# Exploring substitutions in a minibinder for a bacterial UPF0033 protein

The target was a bacterial UPF0033 domain-containing protein.

Target sequence: MAILDTRGKVCPFPLVDAKNFIQTLQSGEELEILFDCTQATETIPQWAAEEGHEVINFEVLGDAEWTIKLIKK

Starting minibinder: SHLERLKDMLRRFIENMSEYLGIPESIMEDRARRFLDKDPEPEFLLEVLDELIEDVKNNVNGLIPEEKREIAIDLIRMFKNTIRAEIRRIRNQ

Folding the sequences together gives this model.
Amino acid sequence: MAILDTRGKVCPFPLVDAKNFIQTLQSGEELEILFDCTQATETIPQWAAEEGHEVINFEVLGDAEWTIKLIKK
Amino acid sequence: SHLERLKDMLRRFIENMSEYLGIPESIMEDRARRFLDKDPEPEFLLEVLDELIEDVKNNVNGLIPEEKREIAIDLIRMFKNTIRAEIRRIRNQ
């Protein structure tokens, strides 16, 4: 499982980082993304759905912090 | 304050964009100071971002390689959408 921590970056950079990082992974690998920009709560799941990545978990970690776990298609 | 939040978002955007594109932060500084060094209405940030887009299109400063200009414009536009959403939240309070 890979972990990409994008906290501290403003939108759109968490999504940009996720798109770039997932290209380094193999099909079926898990990716956990940590982020603290609100728009990414919509844009990251939308991108994952568009690309066919499976969202297996999406949690609030604290005040304005989230984590999402994907399985790369 | 909401204005300080917007200023913080702009500072982080400049840093993140500079790191992502491998360009100096200084190329955006003059435009950014029009928002950062003043106490303007939040909506003025949208104007500053529009000016940054035009600077990239017109190759102001000459420091953004041609192959990165379209990506830079896209990033600024996406950030502008984020700022527009933040201003709506401010105005609805």

Every structure and change in binding described here was computed by a predictive model, not measured.

## 1. M78I+T82Y

The first candidate, M78I+T82Y in the binder's helix 4, was expected to be a weaker binder than the starting design, which remained the reference. Ile78 lay against target Pro12 as methionine had, and Tyr82 kept threonine's contacts with target Cys11 and Gln39. With the partners unchanged, the contacts did not explain the loss, though branching at 78 or bulk at 82 may have fitted poorly.

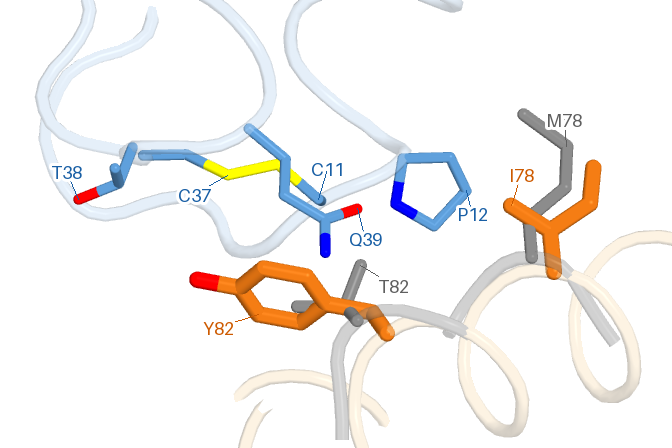
M78I and T82Y near target Cys11, Pro12 and Gln39, with old side chains in gray, new ones in orange and target residues in blue. Here and below, any dashes link polar atoms that lie close in one sampled model; only those that persist from model to model count as bonds in the text.

## 2. R12Q+A85T

Computed binding went down with R12Q+A85T. In helix 1, Gln12 still touched target Val10, as arginine had. In helix 4, Thr85 only grazed target Gln39, where alanine had made no steady contact. Arginine's length or charge may have mattered, but neither substitution was tested alone.

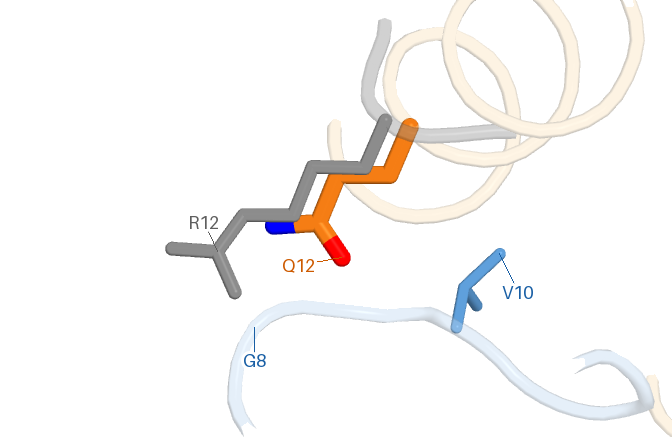
R12Q beside target Gly8 and Val10.

## 3. R12Q+M17V

Pairing two helix 1 substitutions, R12Q+M17V, gave a large predicted loss. In the reference, Arg12 rested on target Val10 and Met17 brushed target Phe13, whereas the candidate could not be placed reliably on the target. Since both this candidate and the previous one carried R12Q, the steeper drop hinted at valine, which branches close to the backbone and suits helices less well than methionine.

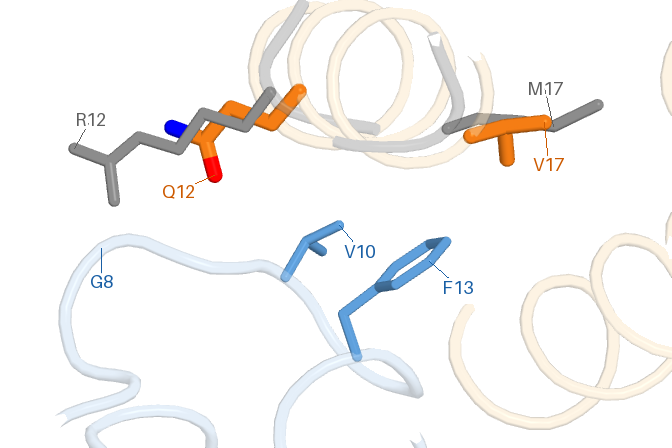
R12Q and M17V with target Gly8, Val10 and Phe13.

## 4. L75K+F79Y

With L75K+F79Y in helix 4, computed binding fell sharply. Binder Leu75 had covered target Phe13, and binder Phe79 had met target Val10. No dependable bound arrangement emerged afterward. Adding a charge and a hydroxyl to these greasy contacts was plausibly costly, because polar groups need partners when they leave water.

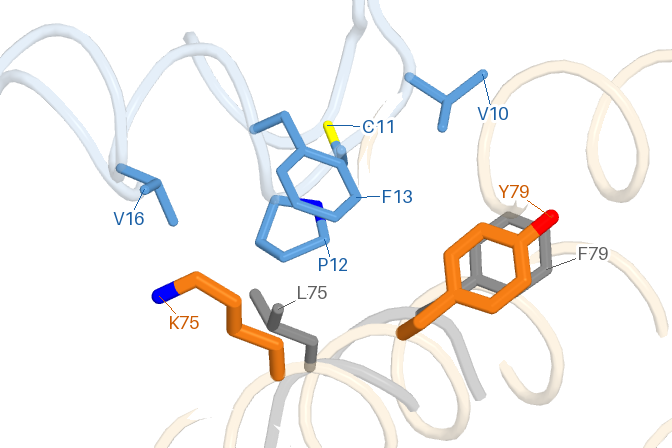
L75K and F79Y near target Val10, Pro12, Phe13 and Val16.

## 5. N16Q+N59G

N16Q+N59G brought a predicted gain. Asn16, in helix 1, had touched target Lys9 and Phe13 and hydrogen-bonded to the backbone of target Val10. Gln16 kept all of this and also bonded to the backbone of target Gly8, although binder Phe79 eased away from target Val10.

Glutamine carries the same amide on a longer stem, which probably let it reach further along the target's loop. Binder loop position 59 made no steady contact before or after, but an indirect contribution from glycine could not be excluded. Both substitutions passed into the new reference.

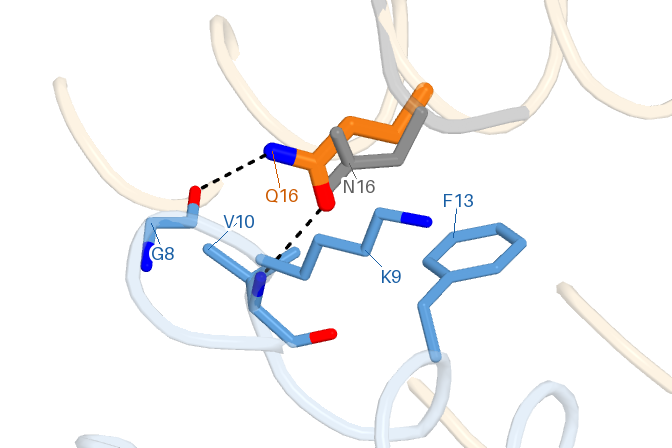
N16Q alongside target Gly8, Lys9, Val10 and Phe13.

## 6. M78I+T82V

The M78I+T82V candidate was expected to be a much weaker binder. Ile78 still met target Pro12, and Val82 still met target Cys11 and Gln39. However, valine has a methyl in place of threonine's hydroxyl, so the reference's hydrogen bond to Gln39 disappeared. Binder Tyr20 also lost its bond to target Asn20. Extra packing by binder Met17, Leu75 and Phe79 apparently did not compensate, and isoleucine's share of the loss was unresolved.

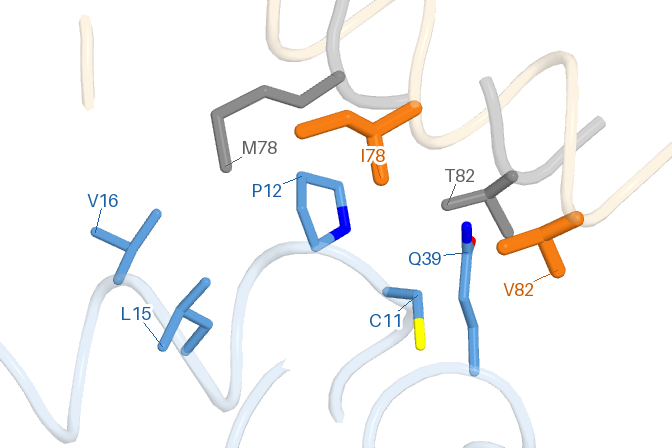
M78I and T82V with target Cys11, Pro12 and Gln39.

## 7. L75V+F79G

A large predicted loss followed L75V+F79G. Leu75 had leaned on target Phe13, while Phe79 only skimmed target Val10, Cys11 and Pro12. The candidate's placement was too uncertain to assign contacts. Shrinking both side chains may have hollowed out the hydrophobic face of helix 4, and glycine may also have loosened the helix itself.

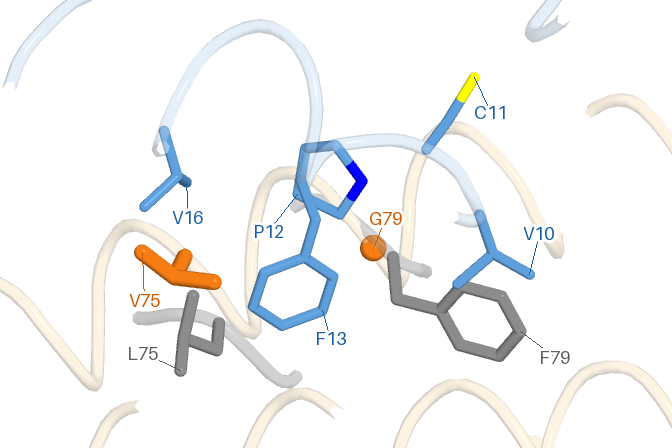
L75V and F79G near target Val10, Cys11, Pro12 and Phe13.

## 8. H2N+R31K

H2N+R31K left computed binding essentially unchanged. These positions, in binder helices 1 and 2, had no lasting contact with the target in either version, consistent with the neutral result. Neither substitution was kept.

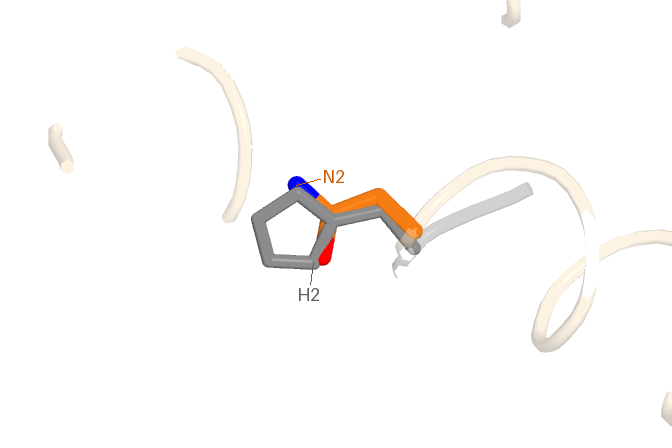
H2N, with no target residue close enough to be drawn.

## 9. Y20N+M78I

Computed binding dropped steeply for Y20N+M78I. Tyr20, in helix 1, had spread across target Phe13 and Val16 and hydrogen-bonded to target Asn20, while binder Met78 sat on target Pro12. The candidate gave no trustworthy complex. Asparagine can form hydrogen bonds but lacks tyrosine's ring and reach, a likely handicap, although M78I may have contributed too.

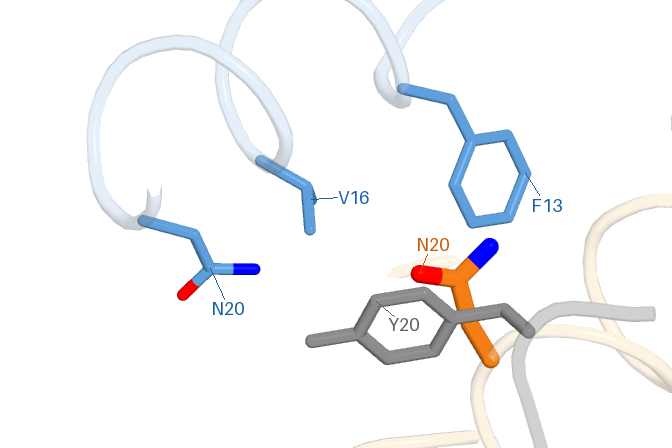
Binder Y20N beside target Phe13, Val16 and Asn20.

## 10. D39E+T82S

D39E+T82S was expected to make a stronger binder, and it became the reference. Binder loop position 39 had no steady target contact with either acidic side chain. Ser82 still touched target Gln39 but gave up threonine's hydrogen bond to it and the contact with target Cys11. Meanwhile, binder Phe79 returned to target Val10, and binder Arg89 reached target Thr38.

The smaller serine may have let helix 4 settle more comfortably, though its effect was not separated from D39E. The hydrogen bond to Gln39 seemed dispensable, so losing it was probably not the whole story in candidate 6.

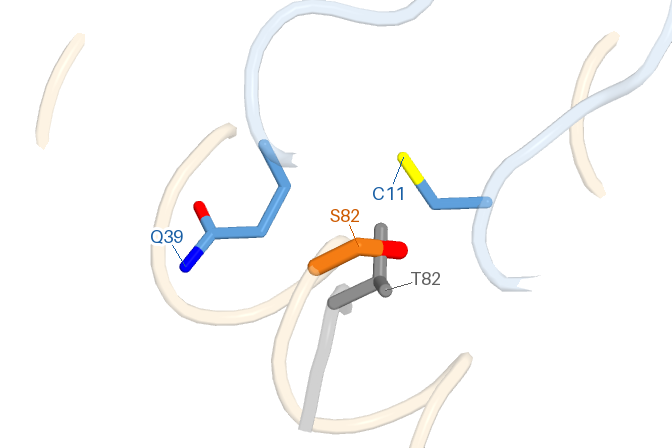
T82S next to target Cys11 and Gln39.

## 11. Q16L+M17R

The helix 1 pair Q16L+M17R produced a heavy predicted loss. Leu16 touched target Phe13 and Val16, but its hydrocarbon side chain could not replace glutamine's bonds to the backbone of target Gly8 and Val10. Arg17 lost methionine's light touch on target Phe13. Binder Phe13 and Phe79 also left target Val10, and binder Arg89 left target Thr38, suggesting that the amide had helped to align the wider interface.

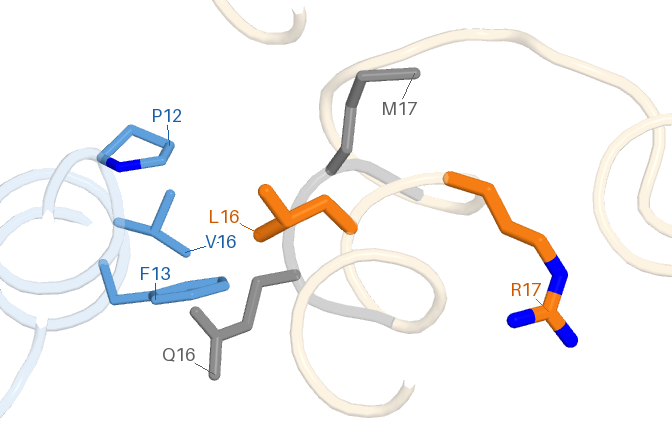
Q16L and M17R near target Pro12, Phe13 and Val16, with the old binder laid onto the new pose.

## 12. Q16F+M17Y

Placing aromatic rings at the same positions, Q16F+M17Y, sent computed binding far down. No convincing binding arrangement remained. Like leucine, phenylalanine could not supply Gln16's hydrogen bonds to the target loop, and two neighboring rings may have crowded target Phe13, which binder Met17 had only brushed.

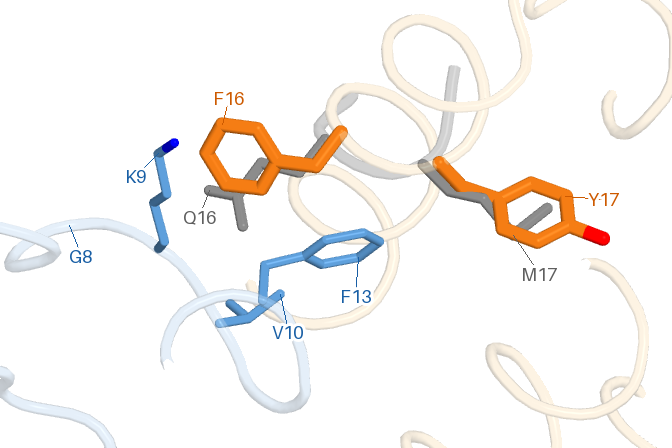
Q16F and M17Y with target Gly8, Lys9, Val10 and Phe13.

## 13. F13A

On its own, F13A in helix 1 was expected to give a far weaker binder. The binder's Phe13 had spanned target Val10, Pro12 and Phe13, whereas alanine reached only Val10. Binder Arg12 shifted from target Val10 to Gly8, and binder Tyr20 lost target Val16. New contacts from binder Met17 and Leu75 did not rescue the design, suggesting that the ring was a central hydrophobic support.

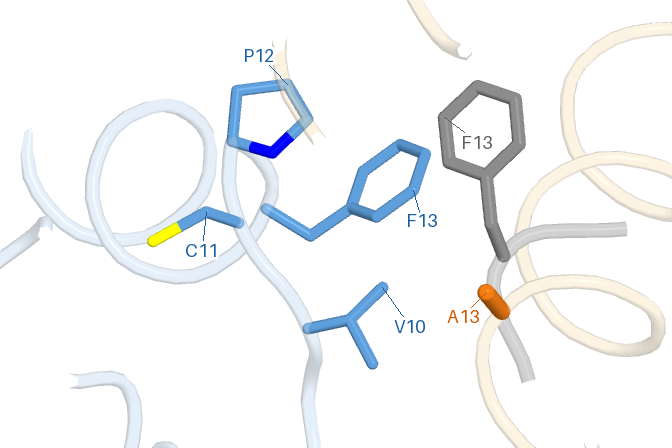
Binder F13A facing target Val10, Cys11, Pro12 and Phe13.

## 14. L75W

Computed binding went up with L75W in helix 4. Leucine had contacted only target Phe13, but tryptophan's broad double ring covered target Pro12, Phe13 and Val16. Binder Tyr20 also gained hydrogen bonds to target Lys9 and Asp17 and packed against the latter, while binder Phe13 relinquished target Pro12.

Fuller coverage of the nonpolar patch, together with the new polar contacts, probably accounted for the gain. This candidate became the reference.

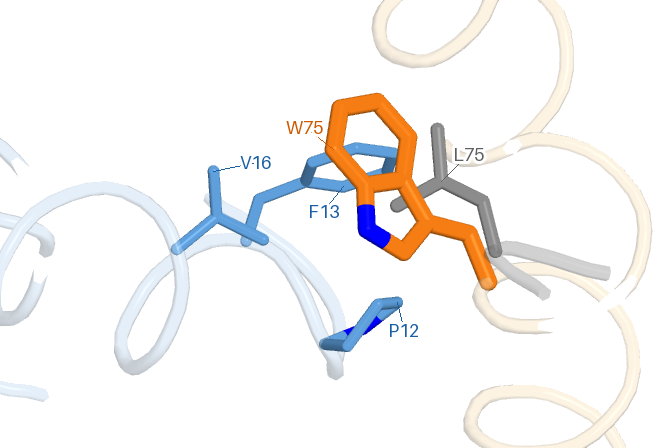
L75W beside target Pro12, Phe13 and Val16.

## 15. Y20I+S82E

For Y20I+S82E, the predicted loss was large. Ile20 retained only target Phe13, losing tyrosine's contacts with target Lys9, Val16 and Asp17, hydrogen bonds included. Glu82 touched target Cys11 and Gln39, as serine did in this reference, but added bulk and charge. The missing tyrosine offered the more visible explanation, though both substitutions may have hurt.

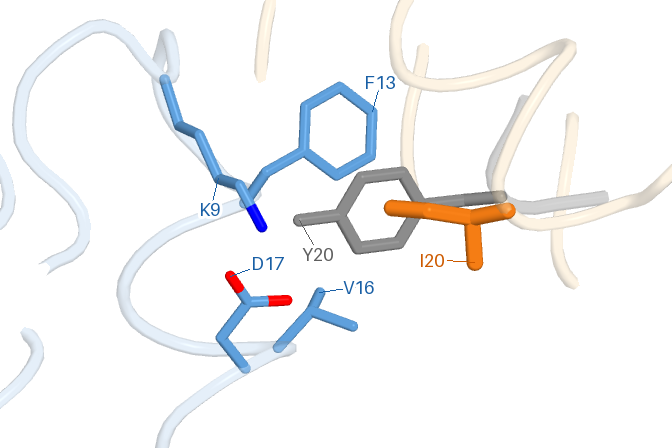
Y20I with target Lys9, Phe13, Val16 and Asp17.

## 16. F79R

The single substitution F79R lowered computed binding. Arginine traded phenylalanine's packing against target Val10 for a hydrogen bond to the backbone of target Cys11. Elsewhere, binder Arg12 bonded to the backbone of target Gly8 and binder Phe13 regained target Pro12, but binder Ser82 lost target Gln39. The added bonds presumably did not repay the cost of putting a charge in a nonpolar site.

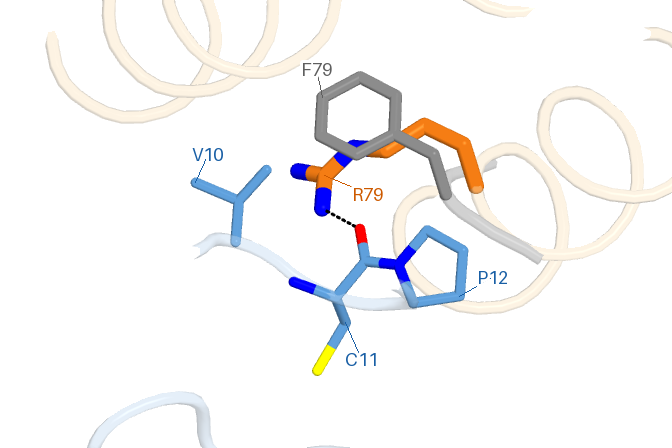
F79R near target Val10, Cys11 and Pro12.

## 17. W75L+N81T

W75L+N81T, both in helix 4, came out as a predicted loss and was not kept. Leu75 held on to target Phe13 but not Pro12 or Val16, and binder Tyr20 lost its bonds to target Lys9 and Asp17 along with its packing on Asp17. Binder position 81 only grazed target Gln39 either way. This near reversal of candidate 14 supported the case for tryptophan.

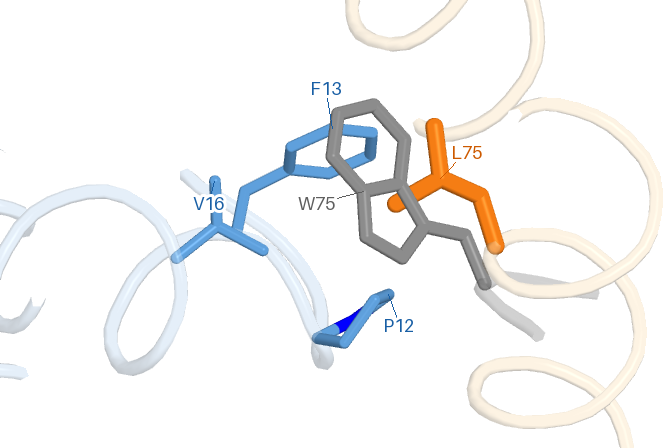
W75L beside target Pro12, Phe13 and Val16.

## The final design

The best design was candidate 14, which carried N16Q+D39E+N59G+L75W+T82S. It was expected to be a much stronger binder than the starting design, and its interface was predicted with confidence.

Final sequence: SHLERLKDMLRRFIEQMSEYLGIPESIMEDRARRFLDKEPEPEFLLEVLDELIEDVKNGVNGLIPEEKREIAIDWIRMFKNSIRAEIRRIRNQ

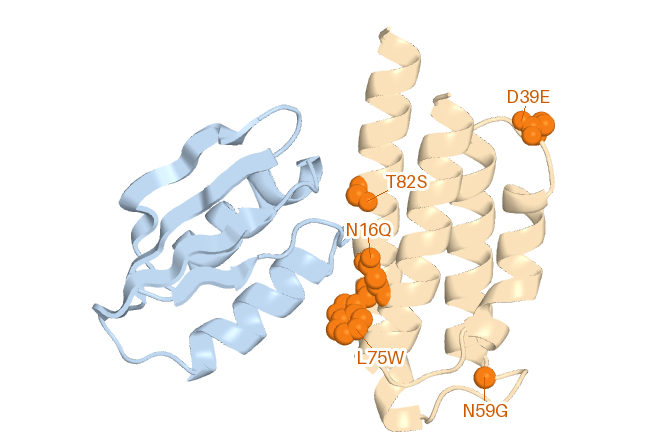
The whole final complex, with the target in pale blue, the binder in pale orange and side chains that differ from the start as orange spheres.

## What this target wants from a binder

The predictions favored a hydrophobic face, built from binder helices 1 and 4, over target Val10, Pro12, Phe13 and Val16. Large aromatic side chains at binder Phe13, Trp75 and Phe79 carried that face, each supported by a single-substitution comparison. Beside them, the preferred polar groups had enough reach to find partners: binder Gln16 for the backbone of target Gly8 and Val10, and binder Tyr20 for target Lys9 and Asp17.

The evidence at binder positions 16 and 20 came from paired substitutions, as did the support for a small serine at 82 and for keeping the long, flexible Arg12, Met17 and Met78. In the binder, the predictions argued against shrinking the aromatic residues, putting charges at 75 or 79, replacing the amide at 16 with a hydrocarbon, or enlarging residue 82.